Researcher: The target is a short-chain dehydrogenase from Actinomycetota.

Target sequence: MDAGRGEGVRRGIGGNHIGDDVGVPPSRTDEGDVTMRLAGARVLITGASSGIGAATARAMTEVGARVVLSGRDRERLEAVASETGGQALTCDLTTDVAGLAERAGTVDVLVCNAGTGWAGPFATMPDETVEHMVACNLTAPIRLTRSLLPAMIERGRGHLVFVASIAGAVGVRDEAVYAATKAGLLVFAESLRYELRGIGVSVVLPGVVDTPFFERRGAPYTRRWPVPIPAERVARAVVAAVEHGRPETYAPGWLRLPARLKGAVPGPFRALAGVFGRQ

Starting minibinder: SELAQWQALKAATDALKADFLADPEAYNQGDDPKNWKQEHLNFFDFMDEPLDQWYPIVLKKLAEAAQ

Modeller: All structures and binding outcomes here are computed predictions, and none has been measured.

Researcher: What does Phe43Asn do in the binder's second helix?

Modeller: It is predicted to impair binding greatly, so the starting design remains the template. Phe43 lies against the target's Trp254, Leu257, Pro258 and Leu261, whereas the asparagine variant cannot be placed reliably on the target. A small polar amide is probably a poor substitute for a ring covering this hydrophobic patch.

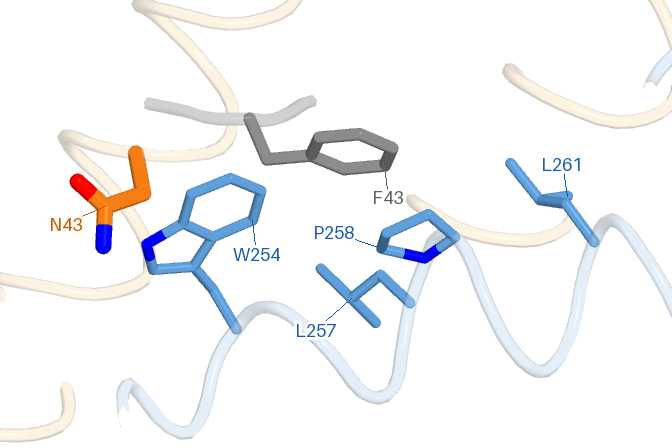
Phe43Asn, laid onto the earlier pose, by target Trp254, Leu257, Pro258 and Leu261, with the old side chain gray, the new one orange and target residues blue. Here and below, any dashes link polar atoms that lie close in one sampled model; the text follows the consensus of the predictions, so the two can differ.

Researcher: What about Pro33Asp in the binder's loop, together with Ala65Asn near its C-terminus?

Modeller: The pair ranks better and becomes the template. Pro33 only grazes the target's Arg236, while Asp33 forms salt bridges with both Arg233 and Arg236. Position 65 makes no lasting contact in either form. Charge pairing is a plausible explanation, but other contacts shift too, and this trial cannot separate the two changes.

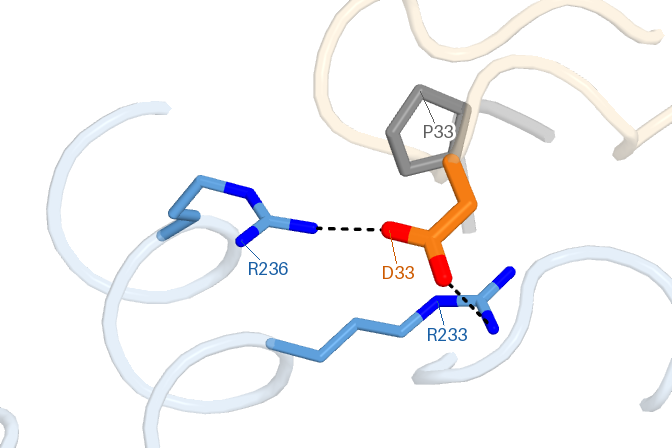
Pro33Asp beside target Arg233 and Arg236, with the old binder laid onto the new pose.

Researcher: How does Pro56Ala fare in the second helix?

Modeller: It scores far above the template and is carried forward. Neither residue keeps contact with the target, so the effect is presumably indirect. Proline lacks the backbone hydrogen that a helix uses for bonding, and alanine may let this one settle more regularly. Contacts nearby rearrange: the binder's Gln53 reaches target Phe276, while its Met47 and Pro50 leave target Leu272.

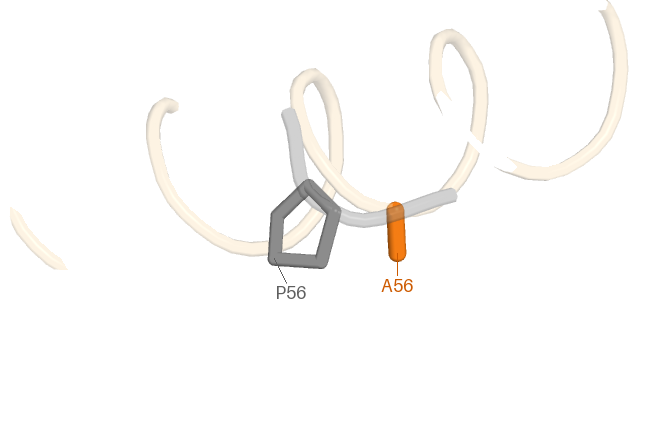
Pro56Ala, with no target residue close enough to be drawn.

Researcher: And Tyr27Gln in the loop?

Modeller: That change ranks worse and is dropped. Tyr27 rests against the target's Arg256, Leu257 and Arg260, and hydrogen-bonds to both arginines. Glutamine bonds only to Arg256 and gives up the packing. The binder's Gln29 also loses hydrogen bonds to target Arg246 and Thr249, which suggests that the ring helps seat the loop.

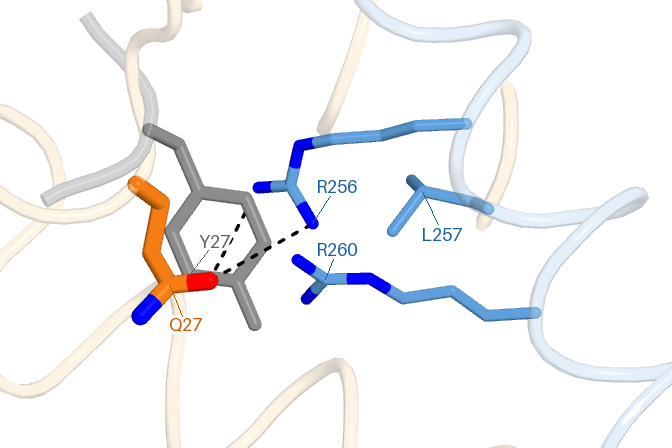
Tyr27Gln beside target Arg256, Leu257 and Arg260.

Researcher: What comes of Phe46Val in the second helix?

Modeller: Predicted binding is about unchanged, and the template keeps phenylalanine. Both side chains touch the target's Trp225, so a smaller hydrophobic group seems sufficient here.

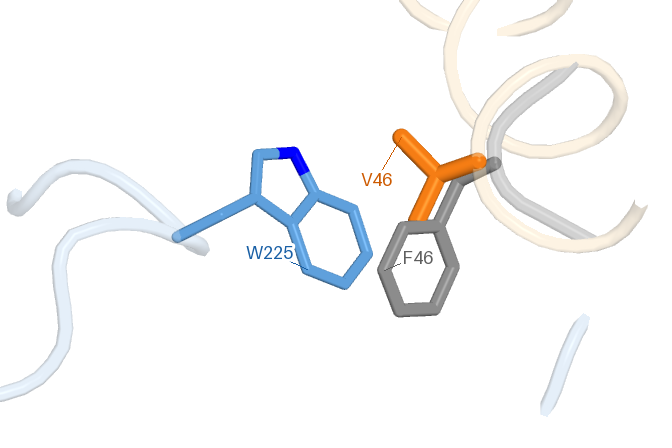
Phe46Val beside target Trp225.

Researcher: And Pro50Arg, further along that helix?

Modeller: It is predicted to improve binding and joins the template. Arginine sits against the target's Phe276, as proline does, and the binder's Met47 regains contact with target Leu272. No new salt bridge appears. The gain may come from relieving the helix of another proline, or from the way arginine's long side chain fits against the aromatic ring.

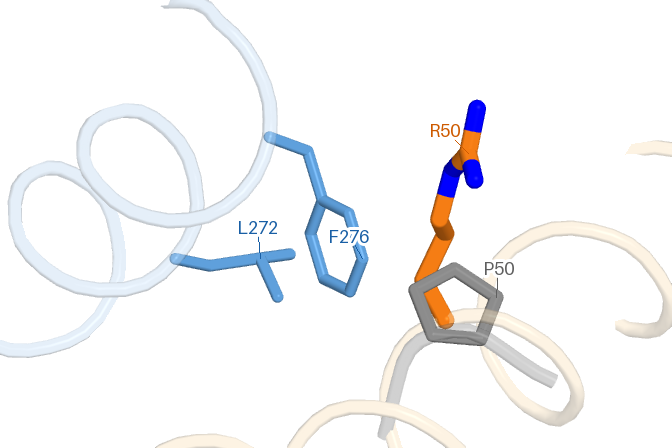
Pro50Arg near target Leu272 and Phe276.

Researcher: What does Leu16Trp do in the first helix?

Modeller: It scores below the template and is not kept. Leucine contacts the target's Leu257 and Leu261, and tryptophan extends that reach to Val24, Arg260 and Ala264. However, the binder's Tyr27 loses its hydrogen bond to Arg260, and its Phe43 loses touch with Leu261. The bulky ring may gain its contacts by crowding its neighbours.

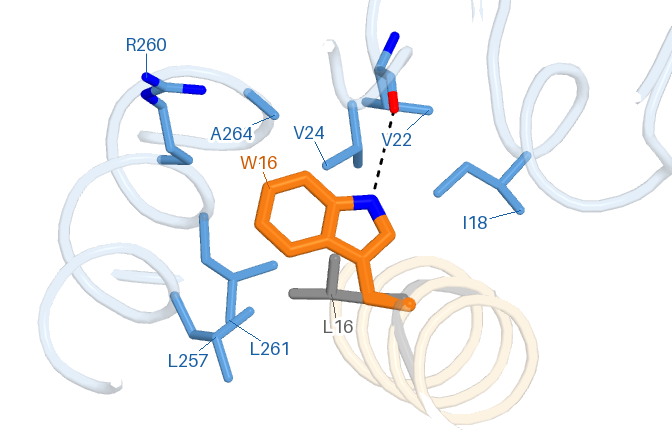
Leu16Trp among target residues including Val24, Leu257, Arg260, Leu261 and Ala264, with the old binder laid onto the new pose.

Researcher: What happens with Tyr27Phe?

Modeller: It ranks level with the template, which keeps tyrosine. Phenylalanine stays against the target's Leu257 but loses the contact with Arg256 and the hydrogen bond to Arg260. Set beside the glutamine result, this suggests that the ring matters more than the hydroxyl.

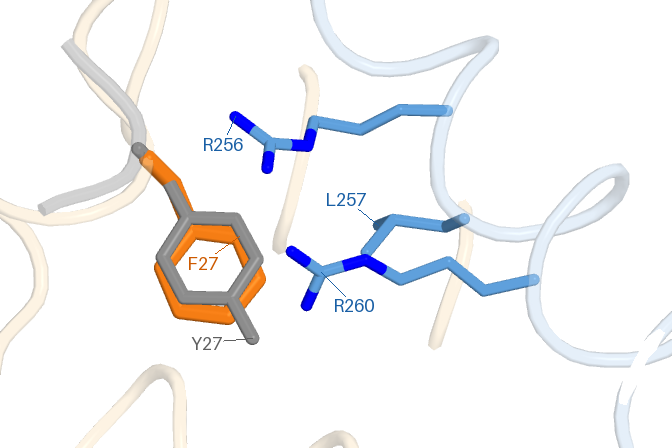
Tyr27Phe beside target Arg256, Leu257 and Arg260.

Researcher: How about Tyr27Lys with Glu39Met, in the loop and second helix?

Modeller: Together they are predicted to impair binding, so neither is kept. Lys27 only brushes the target's Arg256, and brings positive charge to an arginine-rich surface. Met39 touches target Pro252 and Trp254 but cannot form glutamate's salt bridge with Arg233. The binder's Asp31 and Asp32 gain salt bridges, while its Gln29 loses hydrogen bonds. Either change could account for the decline.

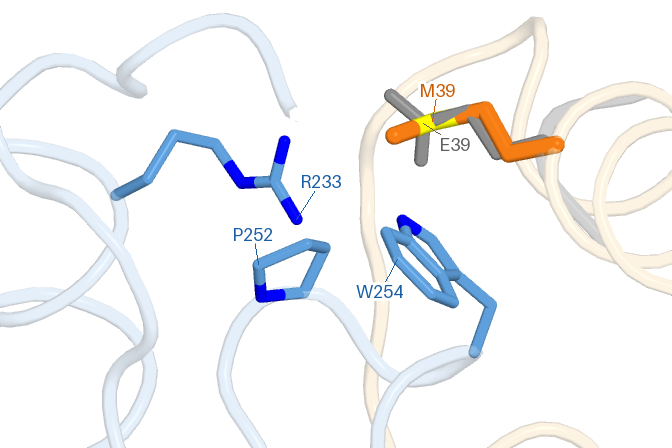
Glu39Met beside target Arg233, Pro252 and Trp254.

Researcher: What of Glu2Asn near the binder's N-terminus, with Gln53Glu in the second helix?

Modeller: The pair scores about the same, and the template stands. Glu2 has only a glancing contact with the target's Val275, and asparagine has no stable one. Glu53 lies against target Phe276 just as glutamine does, so little changes at the interface.

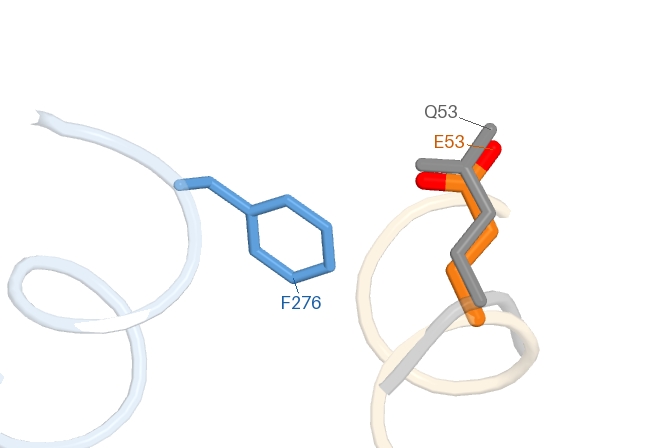
Gln53Glu beside target Phe276.

Researcher: And Gln53Ser?

Modeller: Predicted binding holds steady, and serine is not adopted. Though shorter, it still touches the target's Phe276, and the binder's Arg50 picks up a contact with target Leu272.

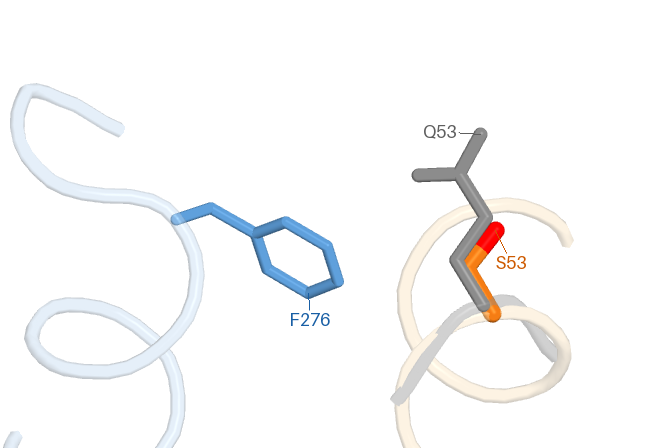
Gln53Ser beside target Phe276.

Researcher: What does Gln53Leu give?

Modeller: This also ranks alongside the template, so glutamine stays. Leucine keeps the contact with the target's Phe276, with no evident reward for being hydrophobic. The position appears tolerant of quite different chemistries.

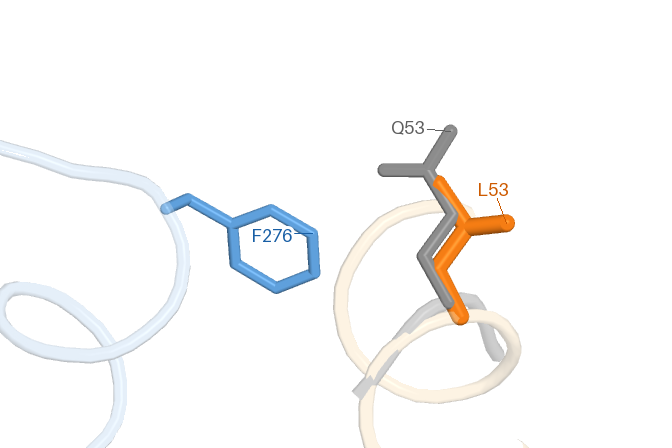
Gln53Leu beside target Phe276.

Researcher: How do Thr13Trp and His40Trp fare, one in each helix?

Modeller: The variant scores far below the template and is set aside. Thr13 scarcely reaches the target's Leu261, whereas Trp13 presses against both Leu257 and Leu261. Trp40 keeps histidine's contacts with target Trp254 and Leu257 and adds Gly253. Meanwhile, the binder's Tyr27 leaves target Arg256, and its Gln29 loses hydrogen bonds to target Arg246 and Thr249. Two large rings on the same patch may displace the loop, though their separate effects are unknown.

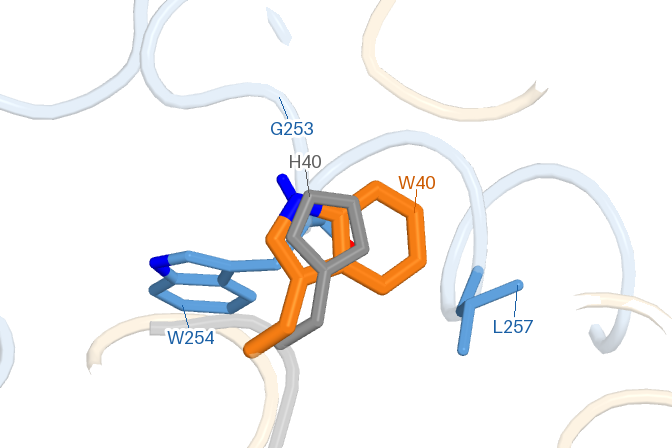
His40Trp beside target Gly253, Trp254 and Leu257.

Researcher: What about Gln5Leu in the first helix?

Modeller: It leaves predicted binding much as it is, and the template keeps glutamine. Both residues lie against the target's Pro268 and Ala271, so this contact does not seem to depend on polarity.

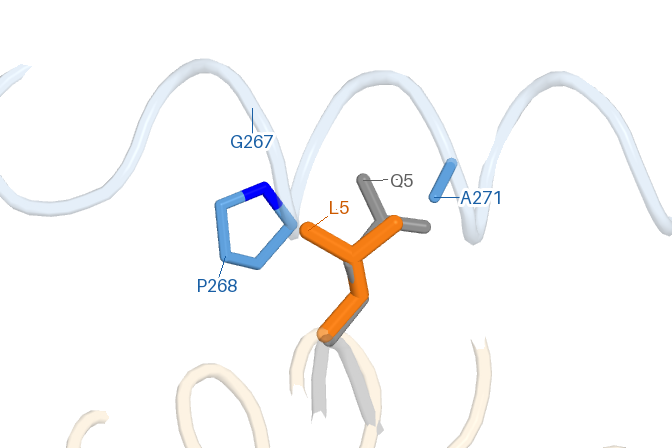
Gln5Leu near target Gly267, Pro268 and Ala271.

Researcher: And Asp33Asn combined with Phe43Tyr?

Modeller: The combination ranks about equal and is not carried forward. Tyr43 preserves the ring's contacts with the target's Trp254, Leu257, Pro258 and Leu261. Asn33 still touches target Arg233 but loses the salt bridges to it and Arg236. Those bridges may therefore be dispensable, unless tyrosine offsets their loss.

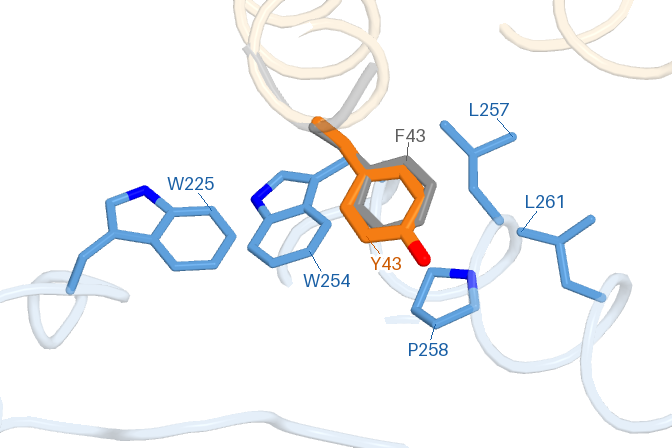
Phe43Tyr among target Trp225, Trp254, Leu257, Pro258 and Leu261.

Researcher: Which design comes out best overall?

Modeller: The template carrying Pro33Asp, Pro50Arg, Pro56Ala and Ala65Asn. It ranks far better than the start, and its interface is predicted with confidence.

Final sequence: SELAQWQALKAATDALKADFLADPEAYNQGDDDKNWKQEHLNFFDFMDERLDQWYAIVLKKLAENAQ

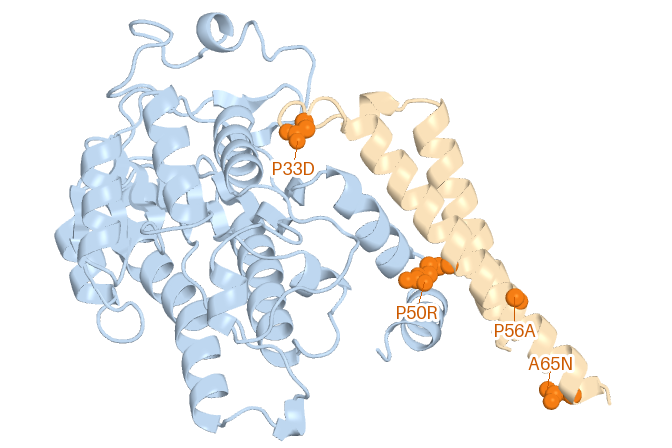
The whole final complex, with the target pale blue, the binder pale orange and side chains that differ from the start shown as orange spheres.

Researcher: What does this target want from a binder?

Modeller: The predictions favor hydrophobic cover for the target's Trp254, Leu257 and Leu261, supplied by aromatic rings at binder positions 43 and 27, with leucine at 16. The binder's Leu9, Met47 and Trp54 cover target Leu272, although these positions are untested.

The neighbouring target arginines suit acidic partners. The binder's Asp31, Asp32, Asp33 and Glu39 pair with them, and its Gln29 hydrogen-bonds nearby, but no single salt bridge is shown to be essential.

The predictions also favor alanine at binder position 56 and arginine at 50 over proline, while 5, 46 and 53 tolerate the substitutions tried. They argue against replacing the rings at 27 and 43 with polar, nonaromatic side chains, and against tryptophan at 16 or at 13 and 40 together, where added bulk appears to disturb existing contacts.